# Side-chain swaps in a minibinder against a DUF5615 domain-containing protein

The site on this DUF5615 domain-containing protein posed a problem of mixed chemistry. Its helices and loops set greasy methionine and leucine side chains beside acidic groups and small hydroxyls, so a binder had to cover the nonpolar surface while leaving the polar groups either a partner or access to water. The starting design was a helical minibinder of 89 residues.

Target sequence: MRWLADECVPASLVAALRADGHDVLYVAEMAAGLSDAEVVTMAASDGRLLLTEDKDFGELTVRFGLAVPGLVLLRIDPANAKLQAARLKEAITRHGAELFGRYVVVDETRMRVRPLRPTS

Starting binder sequence: SKKDKKEVKKLFSEFVEAFIKEQEKALKKGKSFEEAVEIAKEATRGMRIEILKFLVEQKKYKVAEKLAKLFAAFSPESYEKYKELLKEQ

Every structure and binding effect described here was computed, and none was measured. Each candidate carried one swap in the binder and was compared with the current lead, the best design up to that point.

1. The swap p.Phe74Ile replaced a ring on binder helix 3 that lay against target Thr41, Met42 and Ser45. The model expected binding to fall, and the starting design remained the current lead. The candidate could not be placed on the target with confidence. Isoleucine is also hydrophobic, so the ring's breadth and reach probably mattered.

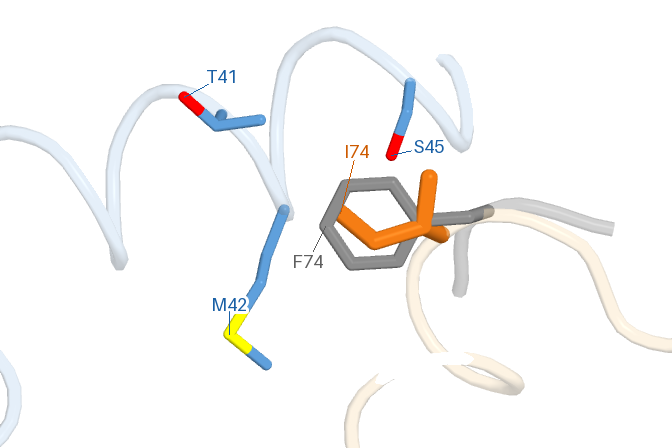
The p.Phe74Ile swap beside target Thr41, Met42 and Ser45, with the old side chain in gray, the new one in orange and target residues in blue. Each close-up shows one of several predicted models, with close polar atoms joined by dashes; a bond that most other predictions lack is treated as absent in the text.

2. On binder helix 1, p.Phe19Ser removed a ring that touched target Thr41 and Ser45. In terms of predicted binding, this was a step backward from the current lead. No reliable arrangement of the complex emerged. Serine was probably too small and polar to cover the same surface.

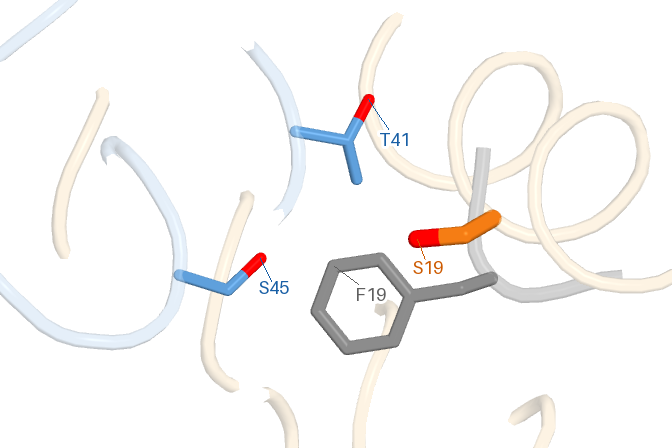
The p.Phe19Ser swap with target Thr41 and Ser45.

3. The swap p.Leu70Val shortened a side chain on binder helix 3 that rested on target Met30. When it was introduced, the modelled complex was weaker, and the candidate was set aside. Its contacts were uncertain. Valine has less reach than leucine and is less at home in a helix, and either property could have contributed.

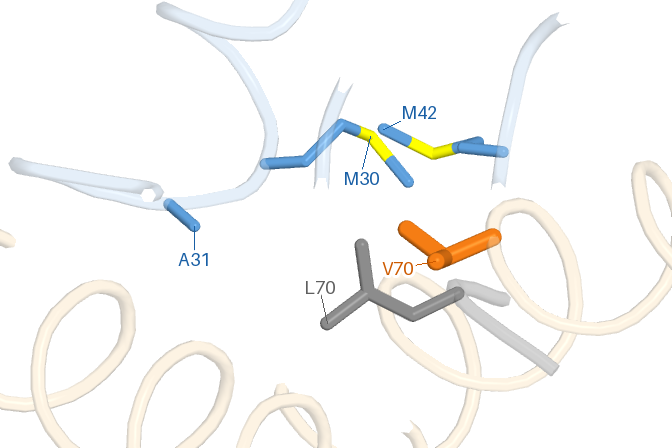
The p.Leu70Val swap with target Met30, Ala31 and Met42.

4. With p.Ser13Asn, an amide replaced the hydroxyl on binder helix 1 that hydrogen-bonded to target Glu38. Against the target, this made for a worse predicted binder, with no dependable binding geometry. Asparagine can also donate hydrogen bonds, which suggested that the size and placement of the donor counted.

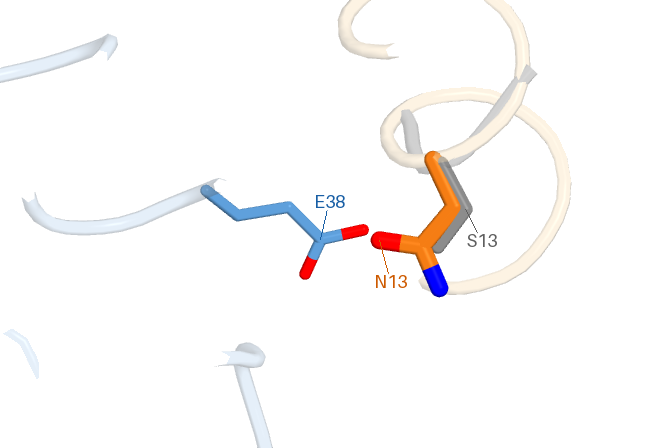
The p.Ser13Asn variant laid onto the earlier design's pose, beside target Glu38.

5. The swap p.Val16Asp put a carboxylate on binder helix 1, where valine had nestled against target Glu38 and Thr41. It was predicted to disfavor complex formation and was dropped. The model gave no trustworthy placement. A likely cause was repulsion from target Glu38, together with the cost of stripping water from a charged group.

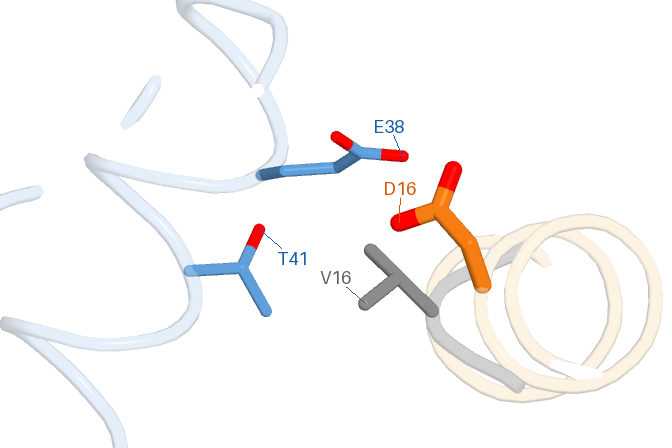
The p.Val16Asp variant overlaid on the earlier pose, with target Glu38 and Thr41.

6. The swap p.Lys5Glu reversed a charge near the start of binder helix 1, where lysine had no lasting contact with the target. The model expected binding to rise, and this candidate became the current lead. Glutamate made no regular contact either, so the interface did not explain the gain. A negative charge near a helix's amino terminus can stabilize it, which may have helped.

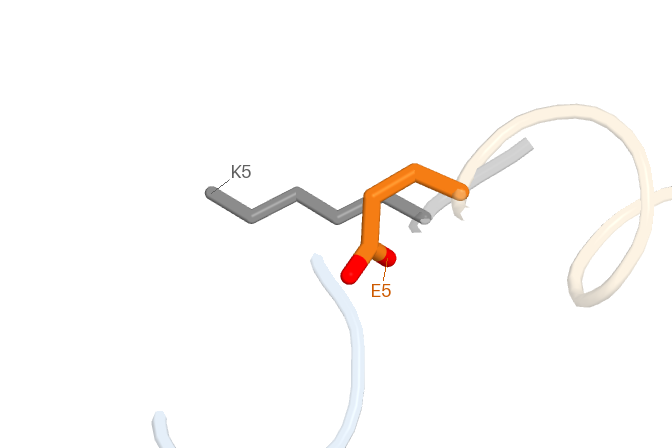
The p.Lys5Glu swap, with no target residue near enough to be drawn.

7. On binder helix 3, p.Ala73Lys lengthened a residue whose backbone hydrogen-bonded to target Ser45. For predicted binding, it was a large step backward from the current lead. The binder's position on the target was unresolved. The long, charged side chain may have found too little room or too little water.

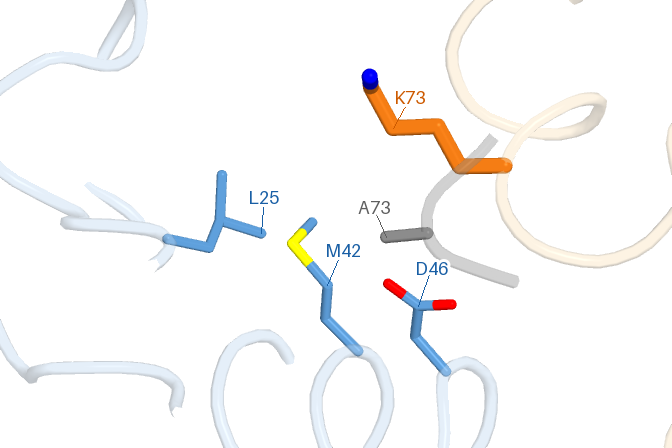
The p.Ala73Lys swap with target Leu25, Met42 and Asp46.

8. The swap p.Ser13Tyr exchanged the binder's small hydrogen-bond partner for target Glu38 for a phenol. With it in place, the computed complex was far weaker and had no well-defined geometry. Tyrosine kept a hydroxyl but carried it at the end of a bulky ring. Taken with asparagine, this pointed to a need for a short side chain.

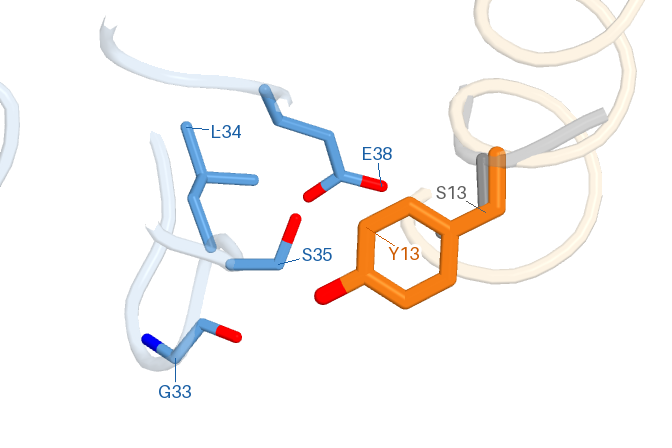
The p.Ser13Tyr variant overlaid on the earlier pose, with target Gly33, Leu34, Ser35 and Glu38.

9. With p.Phe74Asp, a short acid replaced the binder ring that covered target Thr41, Met42 and Ser45. This made for a much worse binder in the prediction, and no contacts could be assigned reliably. Aspartate presumably gave up the ring's packing while bringing a charge close to the target's nonpolar methionine.

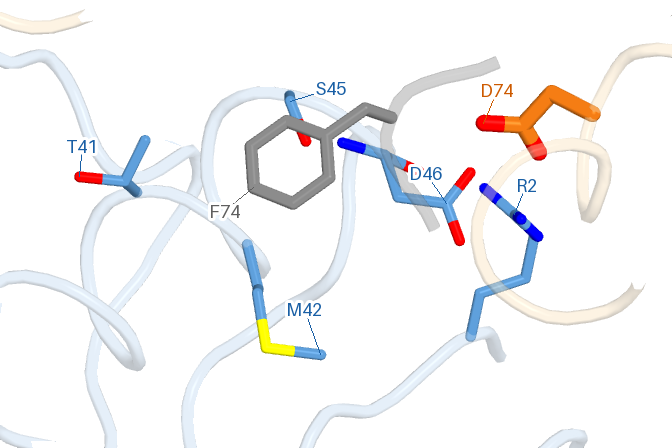
The p.Phe74Asp variant overlaid on the earlier pose, with target residues including Thr41, Met42, Ser45 and Asp46.

10. The swap p.Leu27Ser made a residue on binder helix 1 small and polar; the leucine had not touched the target consistently. It was predicted to favor complex formation and joined p.Lys5Glu in the current lead. Serine formed no persistent contact, and elsewhere binder Phe19 lost its contact with target Ser45. Neither observation accounted for the improvement.

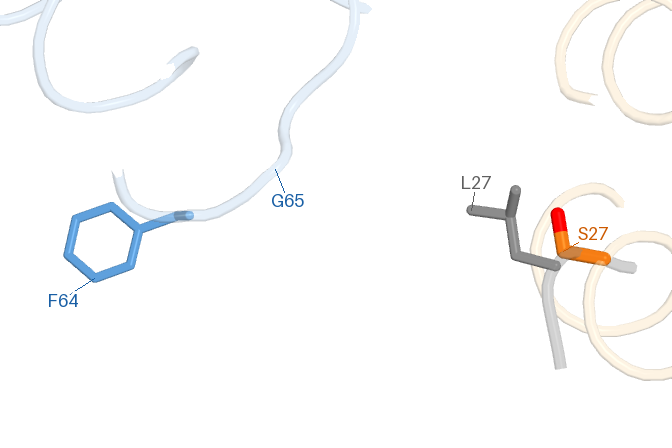
The p.Leu27Ser swap with target Phe64 and Gly65.

11. The swap p.Leu70Tyr enlarged a binder residue that, in the current lead, sat against target Met30, Ala31 and Met42. The model expected binding to fall sharply and found no convincing placement. Since the smaller valine had also fared poorly, this patch seemed to suit leucine's particular size and shape.

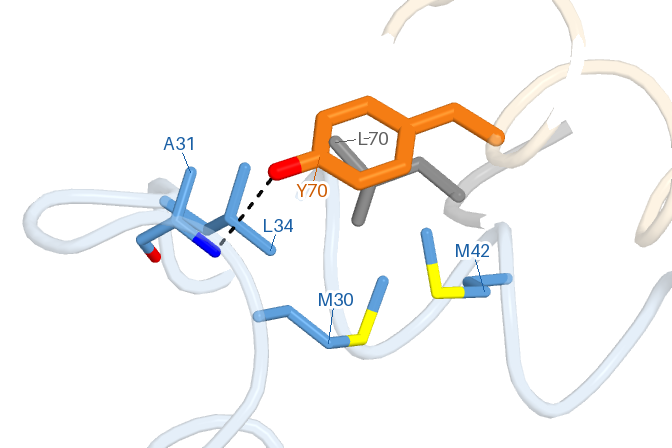
The p.Leu70Tyr swap with target Met30, Ala31, Leu34 and Met42.

12. On binder helix 1, p.Phe12Tyr added a hydroxyl to the ring lying across target Leu34, Glu38 and Met42. In terms of computed binding, this was a major setback relative to the current lead. The bound arrangement was uncertain. Such a cost for one added oxygen suggested a close fit, with no room or no partner for the hydroxyl.

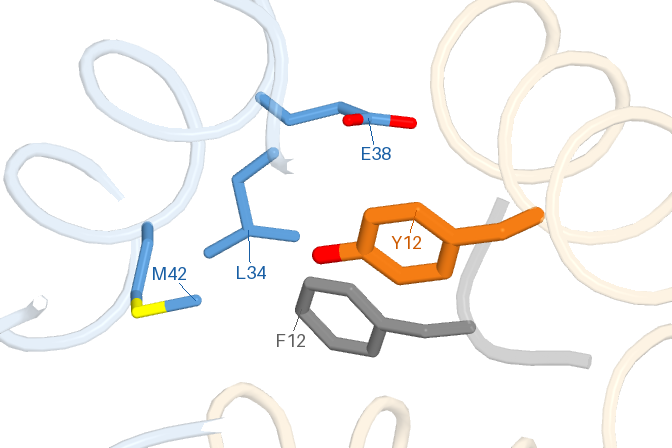
The p.Phe12Tyr swap with target Leu34, Glu38 and Met42.

13. The swap p.Phe19Ser came up again, now in a binder whose Phe19 touched only Thr41 on the target. Once it was introduced, the predicted complex was far weaker and again lacked a reliable geometry. The ring appeared to matter more than its limited contact implied, perhaps because it also supported the binder's own fold.

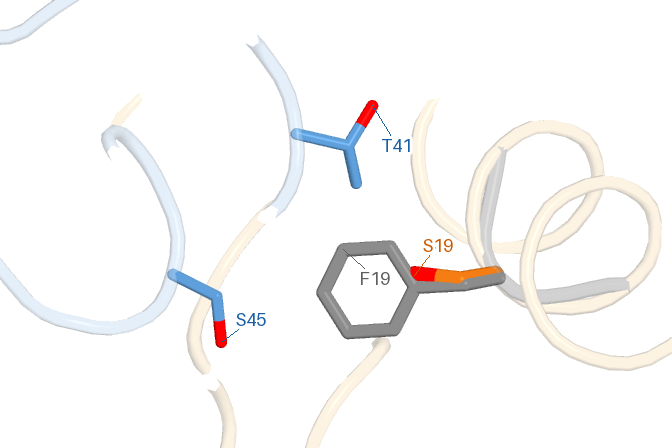
The p.Phe19Ser variant overlaid on the earlier pose, with target Thr41 and Ser45.

14. The swap p.Ala73Val added two methyl groups to a binder residue that now touched target Met42, besides making its backbone hydrogen bond to target Ser45. It made for a better predicted binder and was carried into the current lead. Valine lay against target Leu25, Met42 and Asp46. The hydrogen bond was no longer seen, and binder Leu70 lost contact with target Met42. The wider packing of a compact, nonpolar side chain probably outweighed those losses.

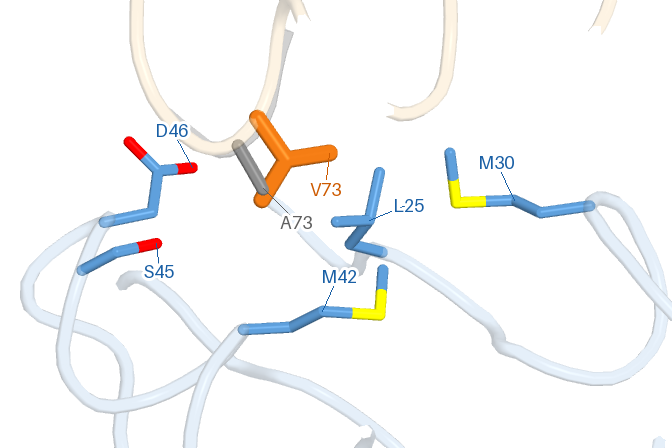
The p.Ala73Val swap with target Leu25, Met30, Met42, Ser45 and Asp46.

15. With p.Phe12Lys, a flexible cation replaced the binder ring that met target Leu34, Glu38 and Met42. The swap was expected to strongly disfavor complex formation, and the model settled on no credible placement. Any attraction to the target's glutamate apparently could not repay the lost packing on its leucine and methionine.

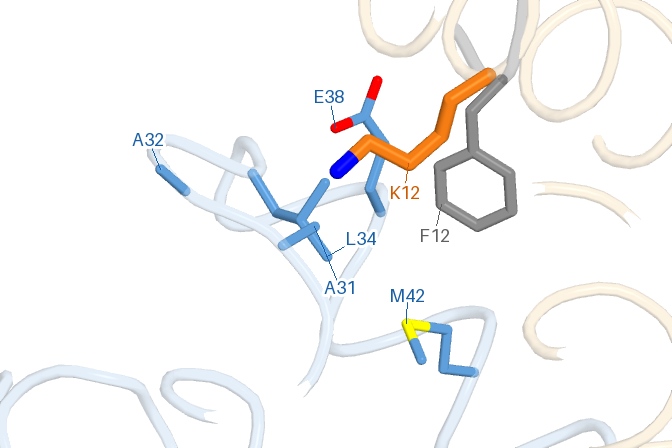
The p.Phe12Lys variant overlaid on the earlier pose, with target Ala31, Ala32, Leu34, Glu38 and Met42.

16. The swap p.Phe12Leu put an aliphatic side chain in place of the same ring over target Leu34, Glu38 and Met42. The model expected binding to drop steeply. The new leucine only grazed target Leu34 and Glu38. Binder Lys9 also lost its packing against target Gly33 and Leu34 and its salt bridge to target Glu38. Hydrophobicity alone seemed insufficient, and the ring may have seated this part of the helix for its neighbor too.

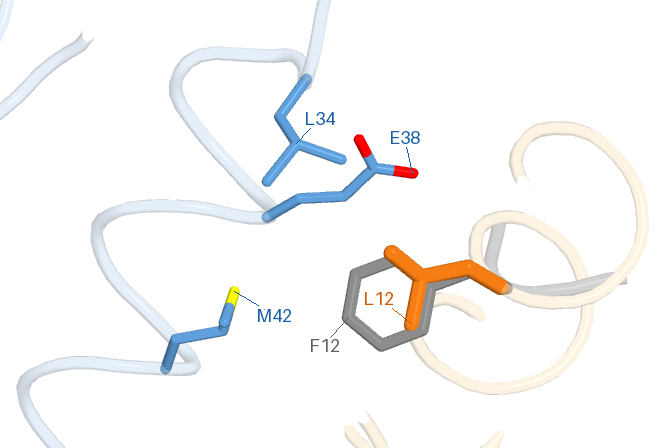
The p.Phe12Leu swap with target Leu34, Glu38 and Met42.

17. The swap p.Phe74Glu placed an acid longer than aspartate where the binder's ring met target Thr41, Met42 and Ser45. In predicted binding, it fell far behind the current lead, and its contacts could not be trusted. Both acids had now done very badly here, consistent with a surface that preferred broad, nonpolar cover.

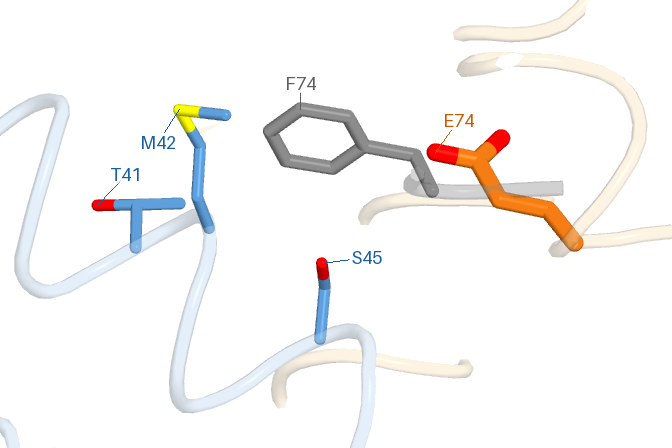
The p.Phe74Glu variant overlaid on the earlier pose, with target Thr41, Met42 and Ser45.

18. With p.Phe12Asn, a small amide replaced the binder ring against target Leu34, Glu38 and Met42. The resulting complex was computed to be much weaker. Asparagine made only faint contact with target Leu34 and Glu38, and binder Lys9 lost its packing on the former and its salt bridge to the latter. Binder Ser13 traded its usual hydrogen bond to target Glu38 for one through its backbone. As with leucine, removing the ring appeared to unsettle nearby polar contacts.

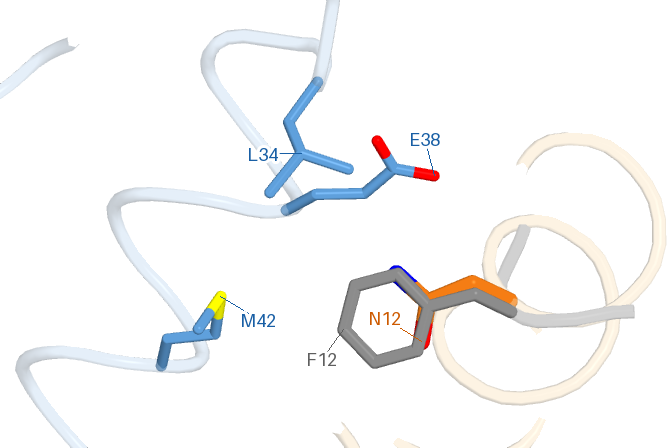
The p.Phe12Asn swap with target Leu34, Glu38 and Met42.

19. The swap p.Val73Phe introduced a ring where the binder's valine touched target Leu25, Met42 and Asp46. Against the target, it made for a far worse predicted binder, and valine was retained. No dependable complex emerged. With lysine also disfavored and valine preferred to alanine, the likeliest reading was a space that accepted only modest bulk.

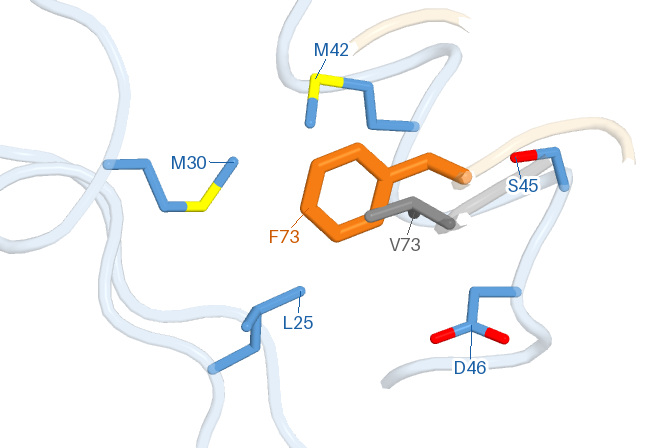
The p.Val73Phe swap with target Leu25, Met30, Met42, Ser45 and Asp46.

The best design in the series was candidate 14, which combined p.Lys5Glu, p.Leu27Ser and p.Ala73Val. It was predicted to bind far better than the starting design, and its interface was modelled with confidence.

Final binder sequence: SKKDEKEVKKLFSEFVEAFIKEQEKASKKGKSFEEAVEIAKEATRGMRIEILKFLVEQKKYKVAEKLAKLFAVFSPESYEKYKELLKEQ

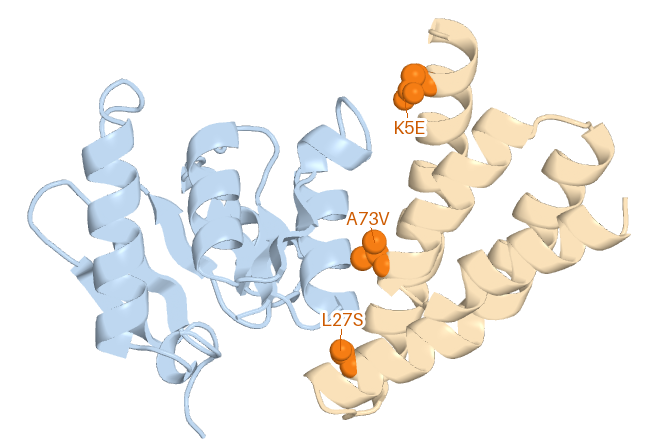
The whole final complex, with the target in pale blue, the binder in pale orange and the side chains that differ from the start as orange spheres.

Overall, the predictions favored closely fitted nonpolar side chains around the target helix bearing Glu38, Thr41, Met42 and Ser45. Phenylalanine was preferred at binder positions 12, 19 and 74, and position 12 did not tolerate even tyrosine or leucine. Binder positions 16 and 73 did best with valine, and position 70 with leucine, which lay against target Met30 and Ala31.

The favored design also gave target Glu38 polar partners: a salt bridge from binder Lys9 and a hydrogen bond from binder Ser13, where the small hydroxyl outranked larger donors. Binder Phe33 met target Ala44, Ala67 and Arg117, while binder Val37 and Lys41 met target Ser45, but these helix 2 residues, like Lys9, were never varied. Binder Glu5 and Ser27 were favored for reasons the contacts did not reveal. The predictions argued against putting charged or polar groups at the nonpolar packing positions, shrinking the aromatic rings, resizing binder Leu70, or placing large side chains at binder positions 13 and 73.